Mutating a nanobody against the OCT domain of Obg

Our target is the OCT domain of the GTPase Obg from Moorella thermoacetica.

Target sequence: VTAPEEEKVTALAPEELTIEREGQVFIVKNPDVERRVAMTYLDNEEAVRRLQVYLKQKGVDDALRRAGAATGAIIRIGKFEFEYVE

Starting nanobody: EVQLVESGGGLVQPGGSLTLSCAASGSTSRFYTMAWYRQAPGKKRELVAGISIGGNTNYADSVKGRFTISRDNAKNSVYLQMNSLRAEDTAVYYCAVLNPLGDGSSHWGQGTLVTVSS

Predicted structure:
Amino acid sequence: VTAPEEEKVTALAPEELTIEREGQVFIVKNPDVERRVAMTYLDNEEAVRRLQVYLKQKGVDDALRRAGAATGAIIRIGKFEFEYVE
Amino acid sequence: EVQLVESGGGLVQPGGSLTLSCAASGSTSRFYTMAWYRQAPGKKRELVAGISIGGNTNYADSVKGRFTISRDNAKNSVYLQMNSLRAEDTAVYYCAVLNPLGDGSSHWGQGTLVTVSS
Repeated sequence: VTAPEEEKVTALAPEELTIEREGQVFIVKNPDVERRVAMTYLDNEEAVRRLQVYLKQKGVDDALRRAGAATGAIIRIGKFEFEYVE
Repeated sequence: EVQLVESGGGLVQPGGSLTLSCAASGSTSRFYTMAWYRQAPGKKRELVAGISIGGNTNYADSVKGRFTISRDNAKNSVYLQMNSLRAEDTAVYYCAVLNPLGDGSSHWGQGTLVTVSS
């Protein structure tokens, strides 16, 4: 029986926020961010504002800028895509 | 900036149908999650339906099975097909863009009036 590789799931290190590229699309990779977006979309204006604050606090905006995203870029988070507006 | 123009509102009898349209233009040439909201006199604005750029939809319980949201990404447009209309559907309907990224904020159209009356 192979030992489980769940040492990476023991929270020895926090999940890293990374930006990947697929063509012109920027992909945000972070399990917490992806879950939060999936749980929040299309609720109401207040919920969108709370999500915006959360994403800034997680550093998503900063990471996208460092990766070269500018207004008009398509950002994928999980199954959802948004236009970046800086 | 994003500009949103709603159309298709009007007077309709109970049980009737209407299709609302929302065209988006401006600096955001591609769609985000778009939504329809409505506000009846004396009430708070409420979510009716939303649709992500990938096509995922969400509906208020009060309209499930009667309303269908759809989008045409090539035309930067979103539509709300409203069937089996009831008097309580009377409201001003607003199109909105929901964007949690960057300097994005919710953007709203002017609204289009839907009146359901005999």

Every structure here is a computed model, and every effect on binding is an estimate that no experiment has tested.

In the S52Y, I53P, L101V variant, the bond with the target is predicted to be far stronger than in the starting design. In CDR2, Ser52 only grazes target Phe80, whereas Tyr52 lies against target Tyr41, Leu42, Asp43 and Phe80 and hydrogen-bonds to Asp43 and the Leu42 backbone. Pro53 makes lighter contact than the isoleucine, and in CDR3, Val101 trades target Leu55 for Tyr84. The tyrosine's ring and hydroxyl plausibly help, but the binder also shifts, so we cannot credit one mutation. This becomes the parent sequence.

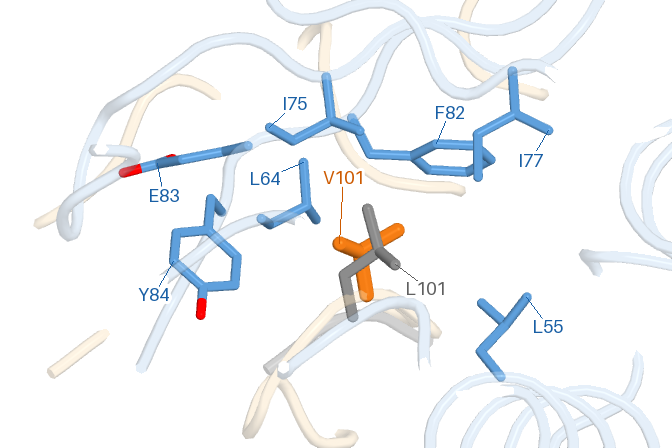
L101V, with the old side chain gray, the new one orange, and target residues including Leu55, Ile75, Phe82 and Tyr84 blue. Dashes in these pictures mark polar contacts in a single prediction; a bond that most other predictions lack is treated as absent in the text.

For the F31M, P100Q, V101N, D103M variant, the interface is expected to bind far worse than the parent's. The model finds no reliable placement, so we have only the old contacts. Binder Phe31, Pro100 and Val101 all touch target Phe82, and polar amides at 100 and 101 probably suit that greasy surface poorly. We keep the parent.

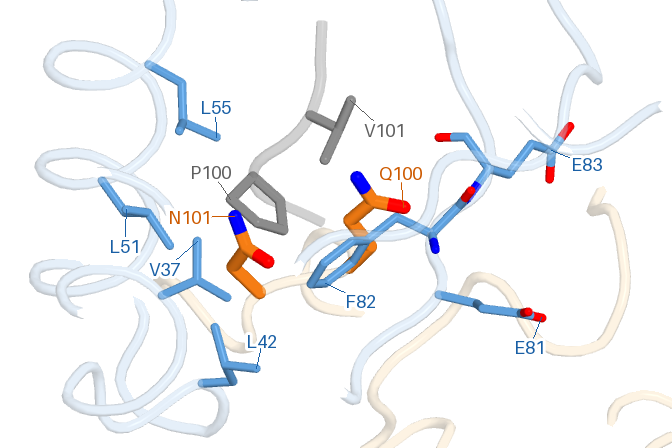
P100Q and V101N, overlaid on the parent's pose, with target Leu51, Leu55 and Phe82.

In silico, the T28S, S106D variant's affinity improves greatly over the parent sequence. Binder Ser106 hydrogen-bonds to target Glu45, while Asp106 forms a salt bridge with target Arg49, which may outweigh the repulsion from Glu45. In CDR1, Ser28 makes no lasting contact, though Phe31 gains a backbone bond to target Glu81. Both mutations are carried forward.

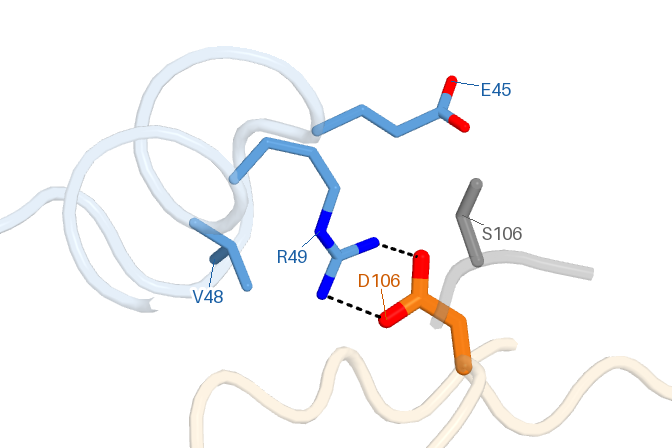
S106D with target Glu45, Val48 and Arg49.

Swap in F31R, Y32H, G50H and D103E, and the nanobody ends up a far weaker binder in the prediction. Its Arg31 gains a salt bridge to target Glu81 but loses the backbone bond, and its His32 lacks the tyrosine's packing on Glu81 and Phe82. Binder His50 reaches target Leu42, and Glu103 retains the salt bridge to target Lys56. A looser CDR1 may be the cost, and the parent stays.

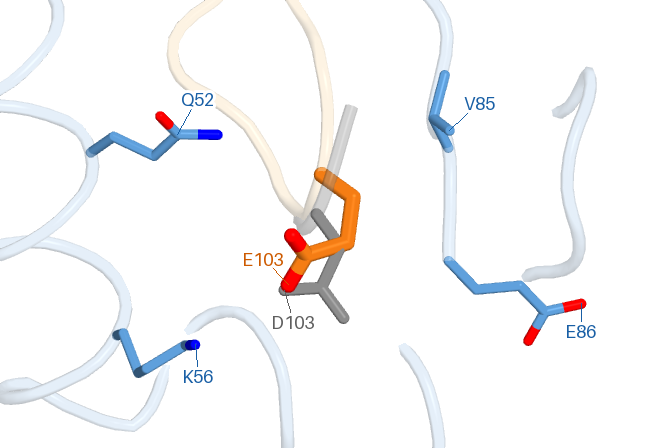
D103E with target Gln52, Lys56, Val85 and Glu86.

The binder bearing Y32N, D103S, G104A and S105R is predicted to stick to the target better than the parent sequence. Its Asn32 exchanges aromatic packing for a hydrogen bond to target Glu83. Its Ser103 keeps the backbone bond to target Val85, giving up the Lys56 salt bridge but escaping the like charge of Asp61. Binder Ala104 rests on Val85 and bonds through its backbone to target Arg49 and Gln52, while Arg105 hardly makes contact. All four enter the parent sequence, their separate contributions unknown.

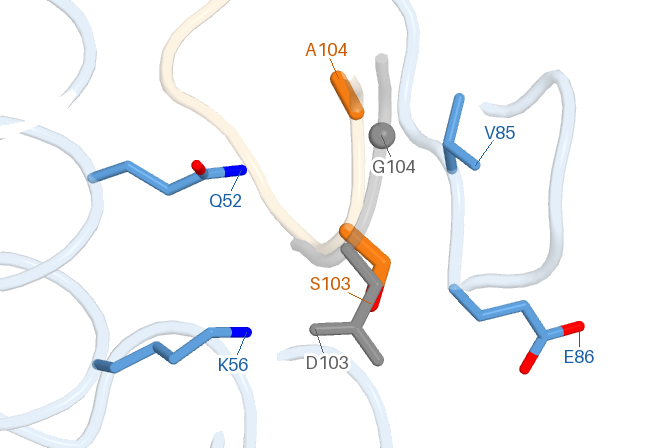
D103S and G104A with target Gln52, Lys56, Val85 and Glu86.

In the P100N, A104F variant, the modeled bond is far weaker than in the parent, and no trustworthy pose emerges. Binder Pro100 normally nestles against target Val48, Leu51, Gln52 and Phe82. Asparagine may sacrifice that fit and the loop's stiffness, or phenylalanine may crowd the space beside target Val85.

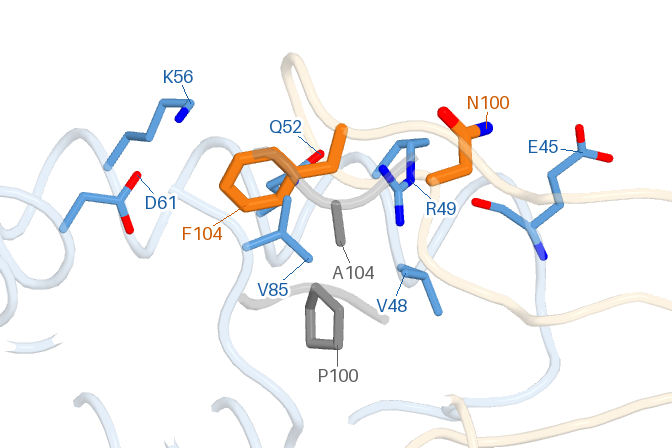
P100N and A104F, overlaid on the parent's pose, with target Val48, Arg49, Gln52 and Val85.

For the S28T, T33I, Y52S, A104G variant, the computed interface binds far worse than the unchanged parent's. Binder Ile33 and Ser52 both lose hydrogen bonds to the backbone of target Leu42, and the serine no longer covers target Tyr41 or Phe80. Binder Thr28 drops its bond to target Glu83, and Gly104 bonds to target Val85 instead of Arg49 and Gln52. The weakened grip around Leu42 is a likely contributor.

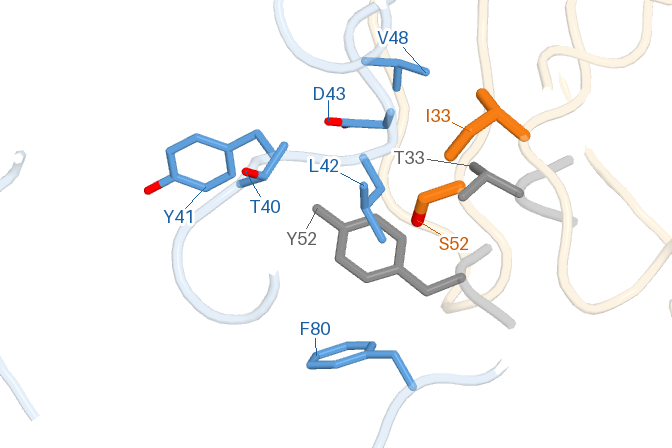
Y52S and T33I with target Tyr41, Leu42, Asp43 and Phe80.

In silico, the S27V, G50R, P100F, G102D variant's affinity declines sharply relative to the same parent. New contacts do appear: binder Val27 meets target Val85, Arg50 pairs with target Glu45, and Phe100 finds hydrophobic neighbors. But Asp102 loses the glycine's backbone bonds to target Gln52, Lys56 and Asp61, and the binder shifts, taking its Thr33 off target Leu42. Perhaps CDR3 cannot hold the larger residues in its old position.

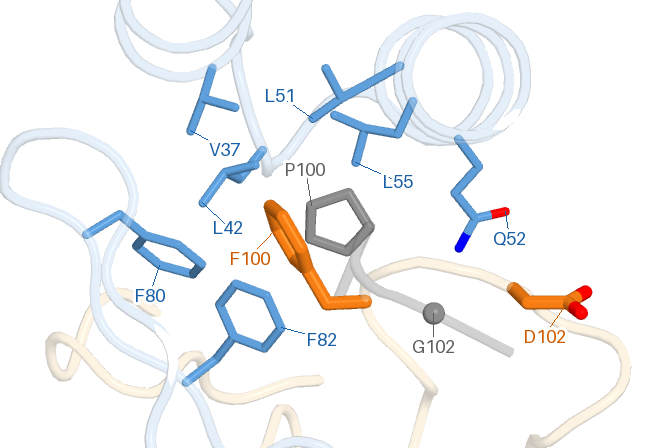
P100F and G102D with target Leu51, Gln52, Leu55, Phe80 and Phe82.

Swap in S28L and A104N, and we get a much weaker predicted binder than the parent. Its Leu28 keeps the backbone bond to target Glu83 and adds packing, but its Phe31 and Asn32 lose their bonds to that residue. Binder Asn104 bonds to target Val85 in place of Arg49 and Gln52. The larger side chains may gain contacts at the expense of more useful ones.

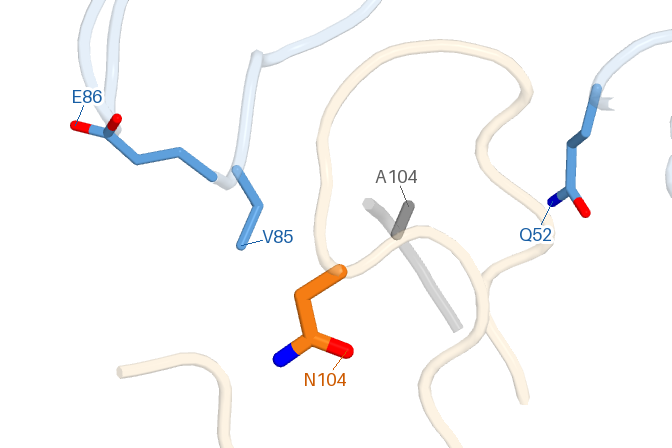
A104N with target Gln52, Val85 and Glu86.

The binder bearing G54L, R105F and D106E is expected to stick far worse than the parent sequence. Its Leu54 reaches target Phe80, and its Phe105 lies across Val48, Arg49 and Gln52. However, binder Glu106 loses the Arg49 salt bridge while staying near target Glu45, which suggests that length matters as well as charge. Binder Phe31 and Thr33 also lose hydrogen bonds.

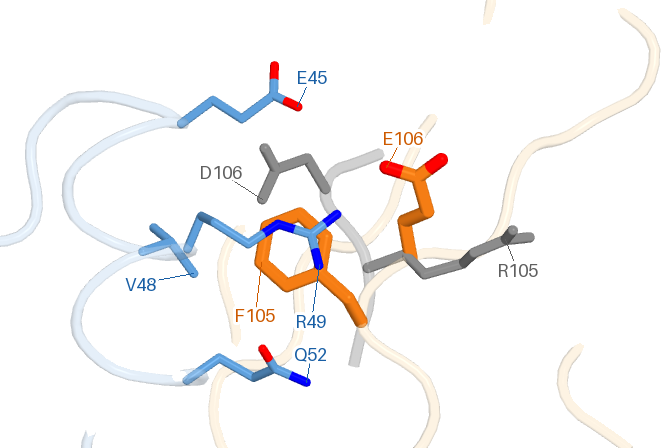
R105F and D106E with target Glu45, Val48, Arg49 and Gln52.

In the P53E, D106Q variant, the predicted bond is much weaker than in the parent. Binder Glu53 gives up the proline's contact with target Phe82, and neutral Gln106 cannot form a salt bridge with target Arg49. Either loss could explain the drop.

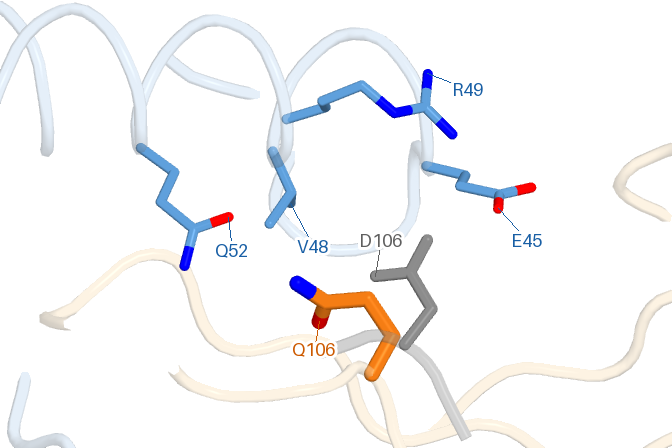
D106Q with target Glu45, Val48, Arg49 and Gln52.

For the Y52S, P53I, A104G variant, the modeled interface binds far worse than the parent's. These are all starting residues, and neither Ser52 nor Ile53 stays in contact with the target. Binder Gly104 keeps its backbone bonds to target Arg49 and Gln52, so the CDR2 pair is the likelier cause.

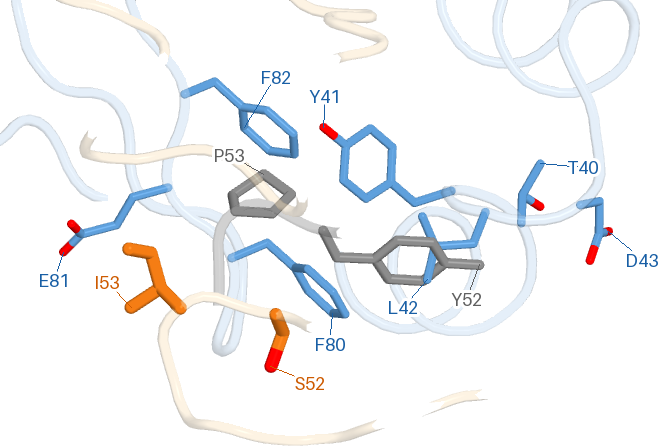
Y52S and P53I with target Tyr41, Leu42, Asp43, Phe80 and Phe82.

The P53Y, N58E variant's computed affinity falls far below that of the parent sequence. Binder Tyr53 finds nothing to replace the proline's hold on target Phe82. Binder Glu58 loses the asparagine's hydrogen bond to target Asp43, and the two acids probably repel.

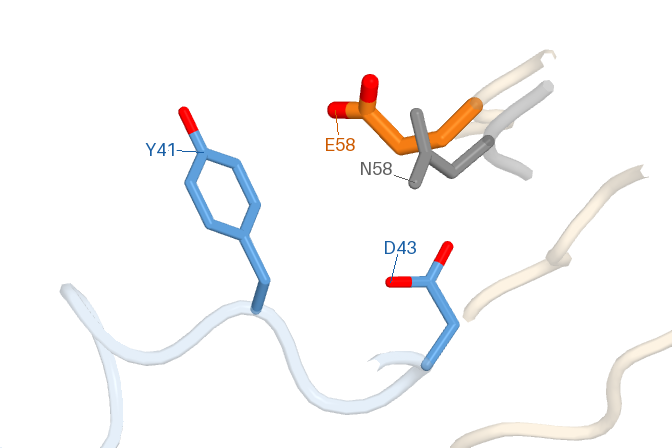
N58E with target Tyr41 and Asp43.

Swap in N99S and V101L, and the nanobody is predicted to end up far weaker than the parent, with no dependable pose. The parent's Asn99 touches target Phe82 and bonds to the Glu83 backbone, which serine may be too short to reach. Its Val101 fits against target Ile75, Phe82 and Tyr84. Leucine does make contacts here in the starting design, so we cannot assume it is at fault.

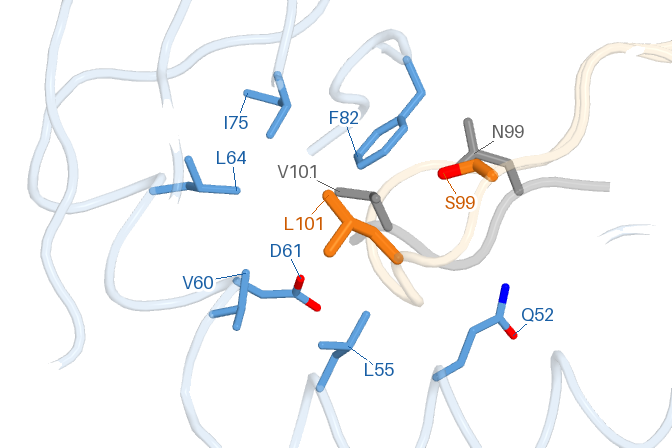
V101L and N99S with target Gln52, Leu55, Ile75 and Phe82.

The binder bearing S28R, Y52Q and S103Y sticks far worse than the parent in the model. Its Arg28 gains a salt bridge to target Glu83, and its Tyr103 touches target Glu86. But the new glutamine keeps only the packing on target Leu42, and the binder's CDR3 loses backbone bonds to target Arg49. A polar side chain seems a poor substitute for the tyrosine's broad ring.

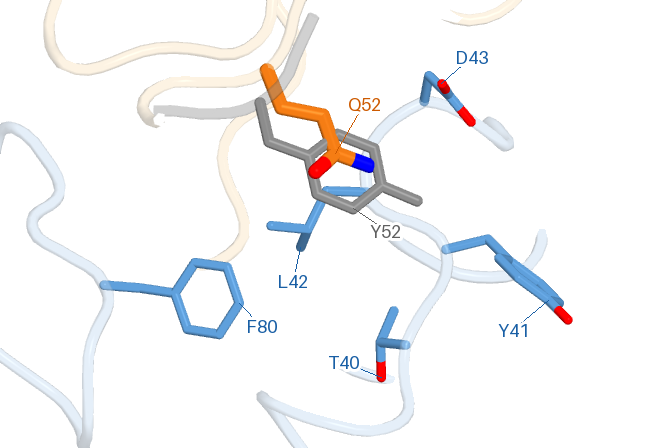
Y52Q with target Tyr41, Leu42, Asp43 and Phe80.

In the F31P, N32S, Y52S, G102P variant, the bond is predicted to be far weaker than in the parent, and the binder cannot be placed with confidence. Proline has no backbone NH and restricts the chain, so it may disrupt the backbone bonds from binder Phe31 to target Glu83 and from binder Gly102 to target Gln52, Lys56 and Asp61. The contacting side chains of binder Asn32 and Tyr52 are replaced as well.

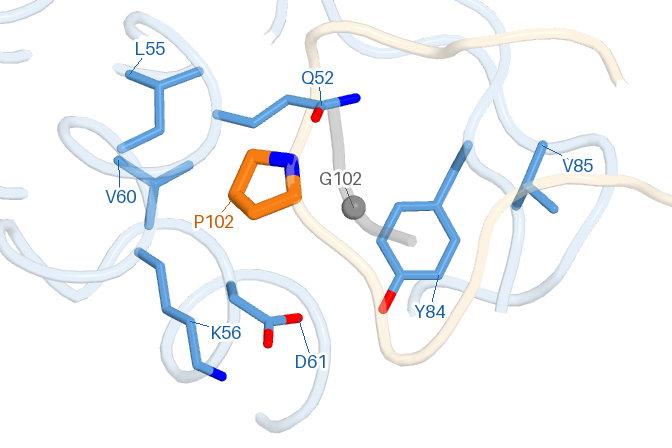
G102P with target Gln52, Lys56 and Asp61.

The best design overall carries T28S, Y32N, S52Y, I53P, L101V, D103S, G104A, S105R and S106D. Its interface is modeled with confidence, and it is predicted to bind far better than the start.

Final sequence: EVQLVESGGGLVQPGGSLTLSCAASGSSSRFNTMAWYRQAPGKKRELVAGIYPGGNTNYADSVKGRFTISRDNAKNSVYLQMNSLRAEDTAVYYCAVLNPVGSARDHWGQGTLVTVSS

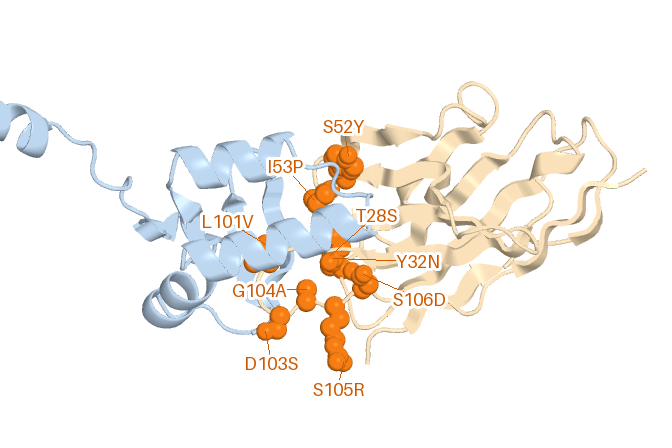
The final complex, with the target pale blue, the binder pale orange, and side chains that differ from the start as orange spheres.

So what does this target want? The mutations come in groups, so single positions remain inferences. In CDR2, the predictions favor tyrosine at 52 against the target's Tyr41 to Asp43 loop, proline at 53 on target Phe82, and neutral asparagine at 58 beside target Asp43. In CDR1, they favor Ser28, Phe31 and Asn32 bonding to target Glu83, and Thr33 bonding to target Leu42.

In CDR3, they favor Asn99 bonded to the target's strand, compact nonpolar Pro100 and Val101 around target Phe82, small residues at 102 to 104 that let the backbone make hydrogen bonds, and aspartate at 106 facing target Arg49. They disfavor losing the ring at binder position 52, polar residues at 100 and 101, bulk at 102 or 104, and new contacts that come at the price of existing backbone bonds.